A binder to this site on TsaE, the tRNA threonylcarbamoyladenosine biosynthesis protein from Aerococcaceae, faced a mixed surface of tyrosine rings, charges of both signs and exposed backbone. Covering such a surface displaces water from polar groups, a cost that new contacts must repay. All structures and changes in binding described here were computed, and none was measured.

Target sequence: MQIITQSSQETQALAAALAPYLQAGMVLRLEGNLGAGKTTFTQGLGRALGIQRAIKSPTYTIVKEYSLDQMTLVHIDAYRLEAGGQEDMDWDYYLAADKVVLIEWAQFMEPALPNDYLWIDFSGQGDQDRLIQIHSQQEAGIYTDLLNKWLKNFFRRT

Starting minibinder, 94 residues: GLSMDEFHEITRRLYKAFDNGDSEAIQAILAEFKEKAGDELRNNTAKGRKYARIMLGILADEFEPEDFIAFLKENPEVAKYVADNPELQELVNQ

A model of the two together, with the target as the first chain:
Amino acid sequence: MQIITQSSQETQALAAALAPYLQAGMVLRLEGNLGAGKTTFTQGLGRALGIQRAIKSPTYTIVKEYSLDQMTLVHIDAYRLEAGGQEDMDWDYYLAADKVVLIEWAQFMEPALPNDYLWIDFSGQGDQDRLIQIHSQQEAGIYTDLLNKWLKNFFRRT
Amino acid sequence: GLSMDEFHEITRRLYKAFDNGDSEAIQAILAEFKEKAGDELRNNTAKGRKYARIMLGILADEFEPEDFIAFLKENPEVAKYVADNPELQELVNQ
């Protein structure tokens, strides 16, 4: 499935349309080059979830946790794990069923990823246009229902 | 000592205190960590080094630069611990 957004505001609105349907146990893999829309999406999502400070990628911690009313959002930026150290991370904790997880640079923690997650790929199409490609790893997983609700909510709003 | 579950509880509360700008909670949580992890840190155990790395990383990411510098000056035992554990040096040389 793919969506084209025509502004950063629309990319943030796409993220905001997802927020009501996120549940503990869900994992989102964010892919795309710098400037492709990942940060814009992540900030829109954090705002819709009620996080007061703008979400930014962790640097030294690799992981940051945000306590929400009914779940914990875990933001992982695995870029620094390219140099090693993924075996020292407590993935059983950070990827536990009580978490909703956002992962950037997930190729550097591939062995720790669950069998099913939502893949969201961001690419630039020029000035403000972004191509956003979304799919789950498994066709009959919980993410199929999520995608349907998300897109209905997003297109209802637009 | 401090179990991994207890440590994760401490880091969760620390992140929330930073997100709320709650300086008193930050200081209380850091004092709790020093007390509960003190033996692991003094004995330089592998668990203590892991806890210290994670805690220093959080402080380096979340403090304003001047506040992190002040923290290091107010806590000379942290500087000594880093000197004994070179892998932590990058976290304090920002």

Each variant was built on, and compared with, the best design up to that point, called the template.

The first variant was D61→P/E62→L/Q94→F. In binder helix 3, D61 had hydrogen-bonded to the backbone of the target's T59–Y60–T61 loop and to both threonine side chains, while E62 formed salt bridges with target R53 and K64. The binder's terminal Q94 had hydrogen-bonded to target Y60. The variant was predicted to be a far weaker hit than the template. It could not be placed reliably on the target. Lost carboxylates and a proline within a helix were plausible causes, but the swaps could not be separated.

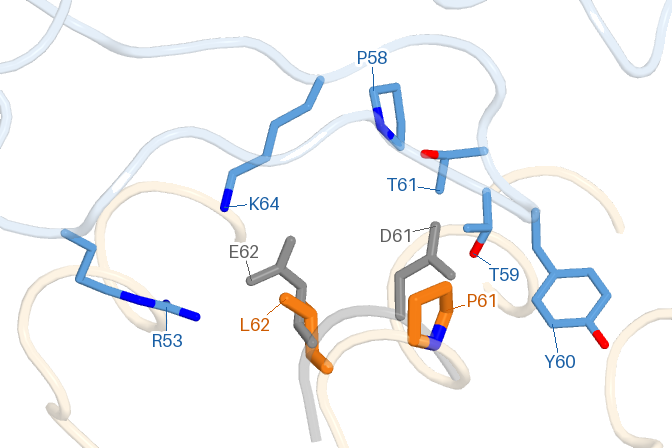
D61→P/E62→L overlaid on the template's pose near target R53, T59, Y60, T61 and K64, with old side chains gray, new ones orange and target residues blue. In every panel, a dashed line is a polar contact in that particular model; the description keeps to bonds found in a majority of the models.

The swap R53→K changed a binder helix 3 arginine that only grazed target D88. With it, the template was roughly matched in predicted binding, and was retained. The lysine found no lasting partner, and binder Q94 lost its contacts with target Y60, suggesting that neither position contributed much in this background.

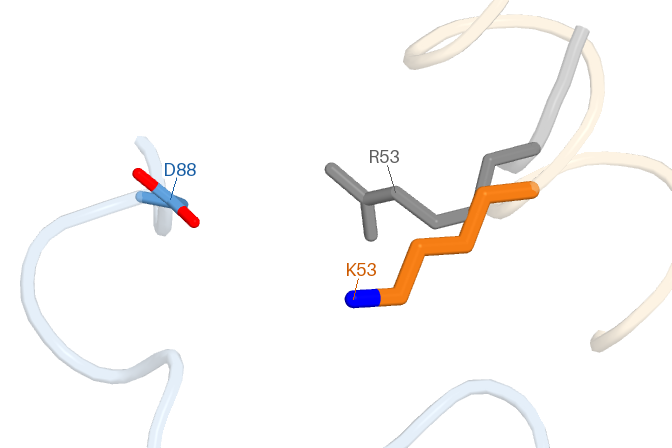
Binder R53→K beside target D88.

In binder helix 1, H8→Q replaced a histidine that hydrogen-bonded to target D90 and lay against target Y93 and Y94. With glutamine present, the modelled hold loosened. No dependable binding geometry emerged. Glutamine can form hydrogen bonds, but probably could not replace a flat ring against the tyrosines.

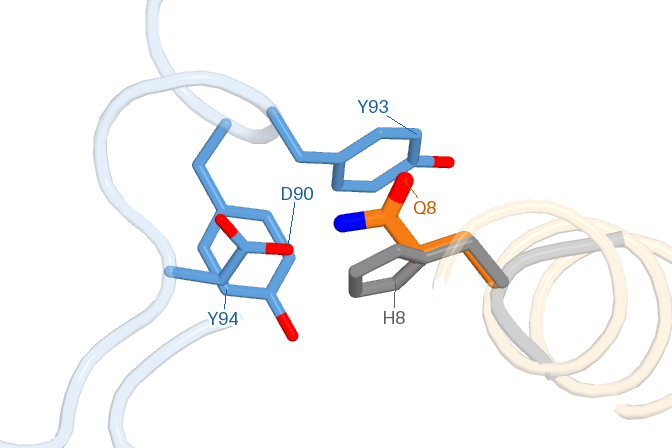
H8→Q overlaid on the template's pose near target D90, Y93 and Y94.

D61→H exchanged the binder aspartate that engaged the target's T59–T61 backbone. This variant was a weaker predicted hit. The histidine lay against target K56 and P58 instead, bonding to K56 through its own backbone, and binder Q94 lost its hydrogen bond to target Y60. A ring presumably could not gather several backbone NH groups as a compact carboxylate can.

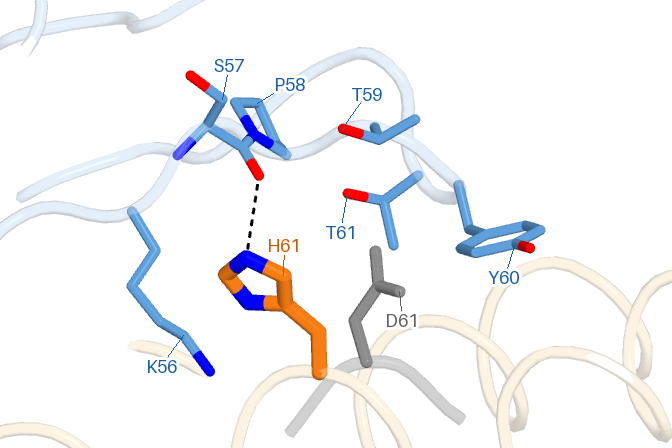
D61→H beside the target stretch from K56 to T61.

Y15→F removed the hydroxyl from a binder helix 1 tyrosine that hydrogen-bonded to the backbone of target V63 and rested on K64. The template was far outperformed in the prediction, and this variant replaced it. The phenylalanine packed against target T61, K64 and E65. Binder R12 gained contact with E65, and the backbone of binder G57 hydrogen-bonded to target T61. With no hydroxyl to satisfy, the ring may have settled better onto the nonpolar parts of these polar residues.

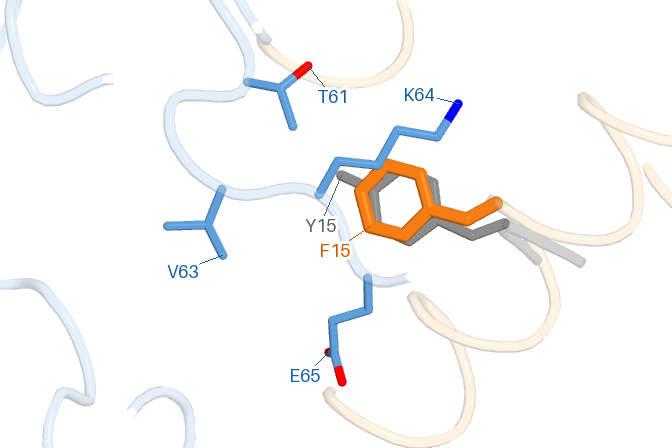
Y15→F among target T61, V63, K64 and E65.

R12→H shortened the binder helix 1 residue that lay on target E65 and hydrogen-bonded to Y93. The computed hold slackened. Histidine bonded to target E65 and S67 and touched T72, but the link to Y93 disappeared, as did the contact of binder M4 with target D90. The new bonds apparently did not repay those losses.

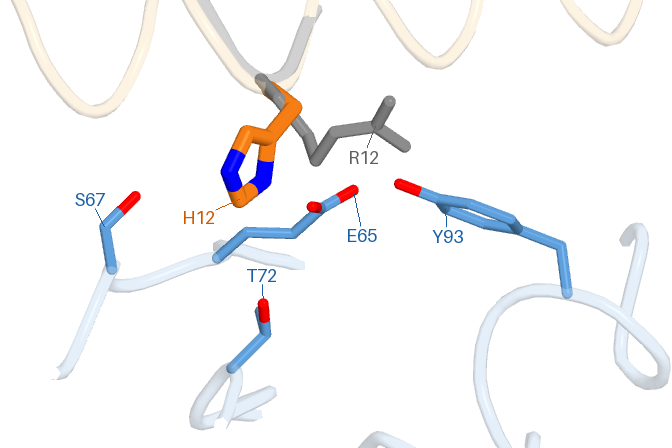
R12→H near target E65, S67, T72 and Y93.

In binder helix 6, E87→A removed a glutamate that formed a salt bridge with target R80. The predicted result was a comparable hit, and the template stayed. Alanine touched target Y60 and R80, while binder F15, G57 and D61 each lost a contact with target T61. The new packing may have offset these losses, and exposed salt bridges often contribute little.

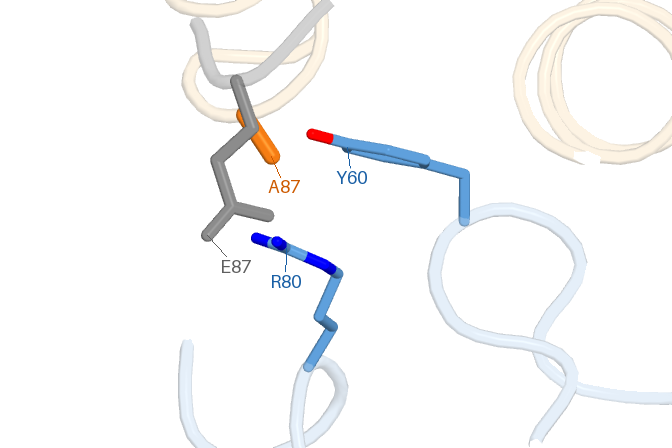
E87→A beside target Y60 and R80.

F15→Q put an amide in place of the binder ring that covered target T61, K64 and E65. The template remained the better predicted binder. Glutamine hydrogen-bonded to the backbone of target V63 and E65 and still touched K64. Since tyrosine had also bonded to this strand and trailed phenylalanine, nonpolar coverage seemed worth more here than hydrogen bonding.

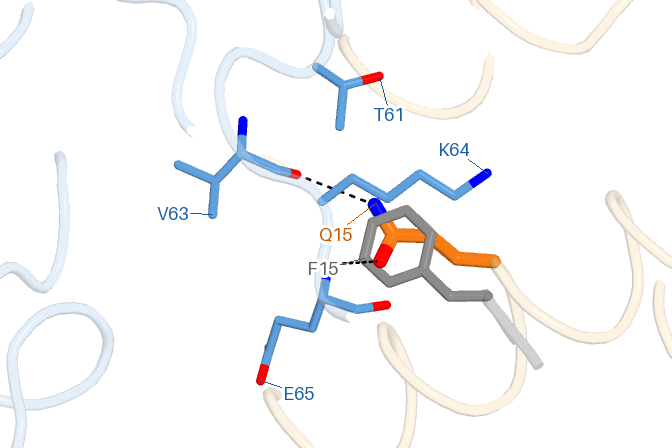
F15→Q among target T61, V63, K64 and E65.

D61→V introduced a branched hydrocarbon where the binder aspartate bonded to the target's T59–T61 loop. With valine present, the modelled hold loosened greatly. Valine merely touched target T61, binder F15 and G57 lost their contacts with that residue, and binder A60 left target Y60. As with histidine, the loop's backbone was probably deprived of a suitable acceptor, and valine's poor fit to helices may have added to the cost.

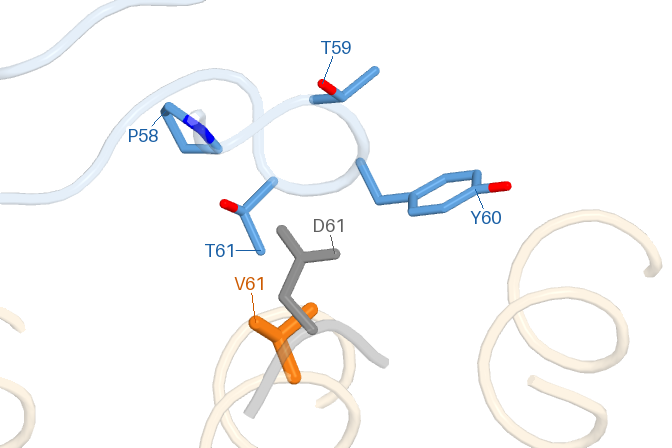
D61→V beside target P58, T59, Y60 and T61.

R12→K/F15→Y/E87→D made three conservative binder swaps. R12 had contacted target E65 and Y93, F15 had covered target T61, K64 and E65, and E87 had paired with target R80. The combination was a far weaker predicted hit. Lysine bonded to target T72 instead, tyrosine bonded to target T61 and the V63 backbone, and the shorter aspartate had no stable partner. Binder G57 also lost its bond to target T61. The earlier comparison at position 15 made the hydroxyl a suspect, although its share here was unknown.

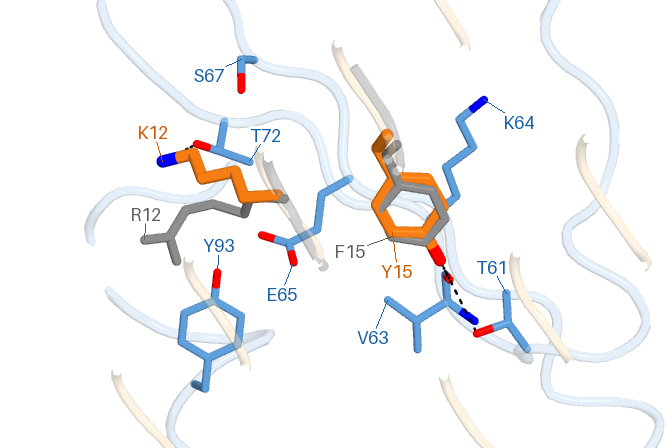
R12→K/F15→Y near target T61, V63, K64, E65, T72 and Y93.

E62→R reversed the charge of the binder glutamate paired with target R53 and K64. The template was predicted to be much the better binder. The variant had no well-defined placement, consistent with repulsion between arginine and this basic patch.

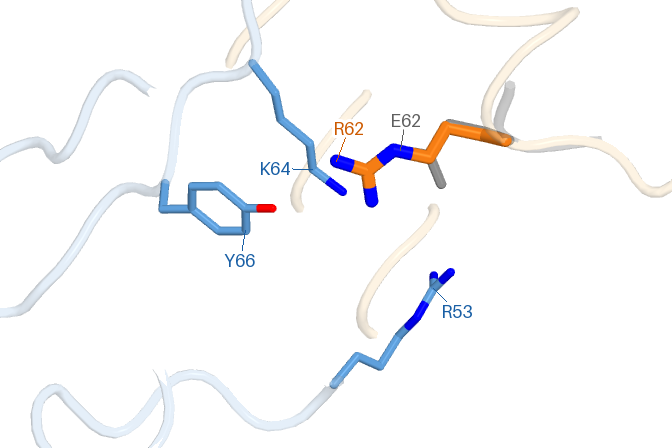
E62→R overlaid on the template's pose near target R53, K64 and Y66.

T11→E/R12→H/D19→Q altered binder helix 1. T11 had only brushed target E65, R12 had contacted E65 and Y93, and D19 had formed salt bridges with target R53 and K64. With these swaps the predicted hold tightened, and the variant became the template. E11 packed against target Y94 and hydrogen-bonded to it, despite lying near the like charge of target E65. H12 bonded to E65, while Q19 rested on target Y66 and bonded to the S67 backbone. Binder K16 and D61 gained contacts with target S67 and K64, respectively, and several contacts with target T61 were lost. Because R12→H alone had been unfavorable, the gain probably came from the other swaps or from the combination.

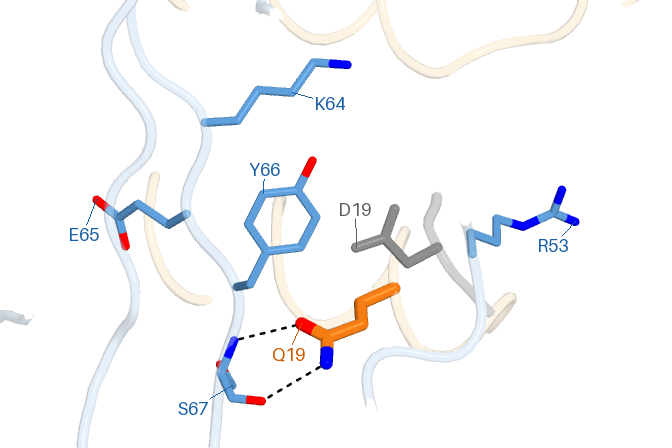
D19→Q near target R53, K64, E65, Y66 and S67.

N44→G removed a side chain from a binder loop position with no persistent target contact. The template was outperformed in predicted binding, and the swap was carried forward. Glycine had no lasting contact either. Elsewhere, binder R53 formed a salt bridge with target D88, binder D61 and E87 gained packing against target T61 and Y60, respectively, and binder E90 lost its salt bridge with target R80. Direct contacts did not explain the gain, though glycine may have eased the loop's geometry.

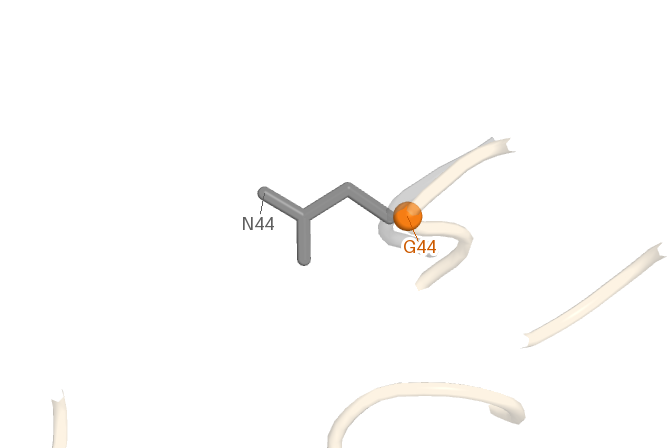
N44→G in a binder loop, with no target residue near enough to draw.

In binder helix 6, L88→R replaced a leucine that leaned on target Y60. The expected hold weakened. Arginine kept that contact and added a hydrogen bond to the Y60 backbone, but binder D61 no longer packed against target T61. Partly burying a charge may have cost more than the bond returned.

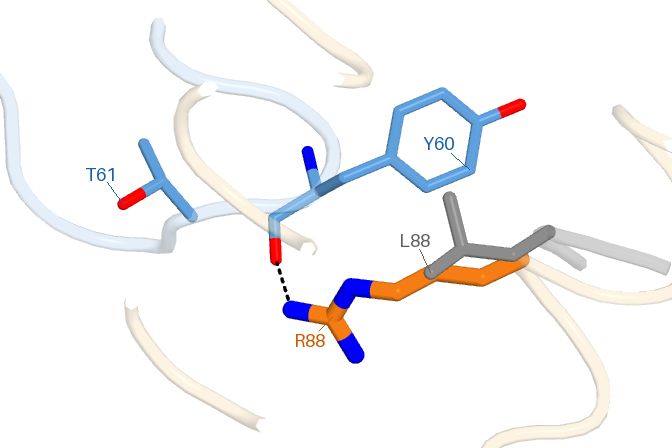
L88→R beside target Y60 and T61.

Q19→D restored the binder's original aspartate where glutamine had contacted target Y66 and the S67 backbone. This variant was a far weaker hit in the prediction. Aspartate formed a salt bridge with target R53 but gave up both glutamine contacts. This single reversal supported a role for Q19 in the earlier triple swap, probably because an amide can donate a hydrogen bond to backbone and is easier to bury than a carboxylate.

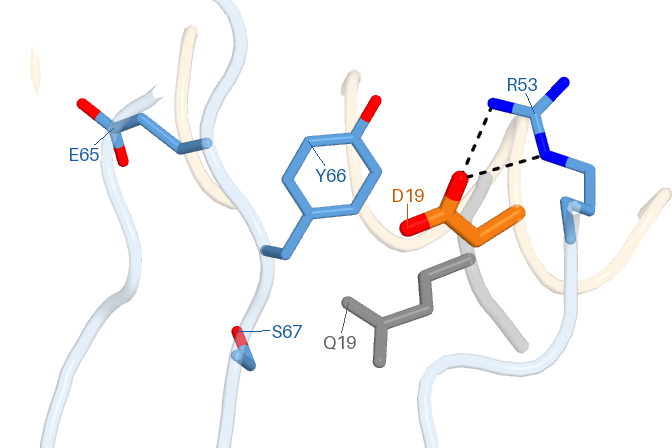
Q19→D near target R53, E65, Y66 and S67.

L88→F put an aromatic ring in place of the binder leucine touching target Y60. The template remained the better modelled binder. Phenylalanine kept no consistent contact, and the salt bridges from binder R53 to target D88 and from binder E87 to target R80 were lost. The rigid ring probably fitted this space less well than leucine.

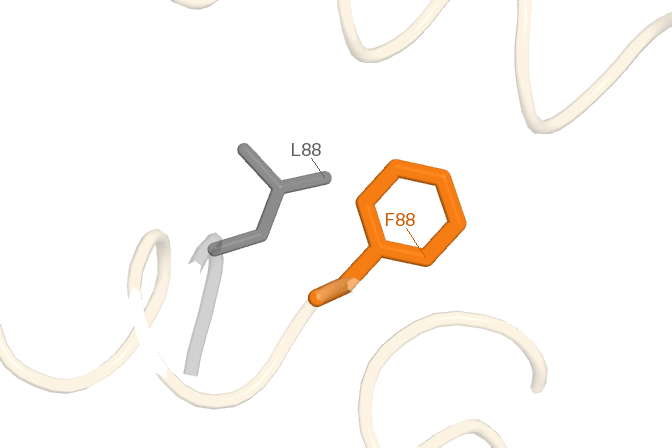
L88→F with the template overlaid on the variant's pose and no target residue near enough to draw.

The best design overall carried T11→E/R12→H/Y15→F/D19→Q/N44→G. It was predicted to bind far better than the starting design, with a confidently modelled interface.

Final sequence: GLSMDEFHEIEHRLFKAFQNGDSEAIQAILAEFKEKAGDELRNGTAKGRKYARIMLGILADEFEPEDFIAFLKENPEVAKYVADNPELQELVNQ

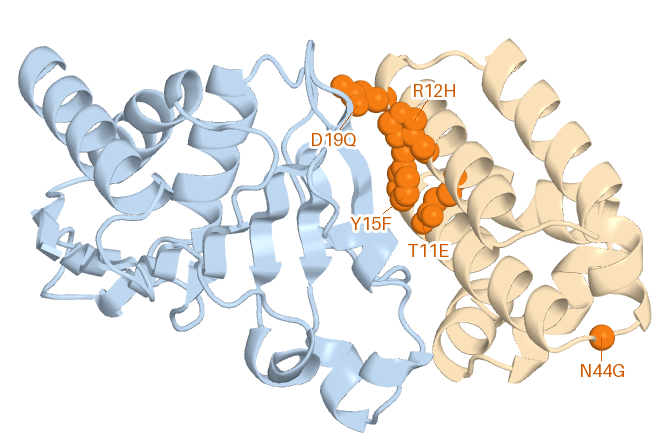
The final complex, with the target pale blue, the binder pale orange and side chains that differ from the start as orange spheres.

The predictions favored an interface carried by binder helices 1 and 3, with support from helix 6. Helix 3 did best with aspartate at 61 for the target's T59–T61 backbone and glutamate at 62 facing target R53. Helix 1 favored histidine at 8 against target D90, Y93 and Y94, phenylalanine at 15 over target K64 and E65, and glutamine at 19 beside target Y66 and S67. Binder E11 and H12 were supported only as part of a combination. Leucine at binder position 88 suited target Y60, and glycine at 44 appeared to help indirectly, while positions 53 and 87 tolerated lysine and alanine, respectively, in earlier templates. The predictions disfavored replacing the binder's acids at 61 and 62 or its ring at 8, adding polarity at 15, returning to aspartate at 19, and placing a charged or aromatic residue at 88.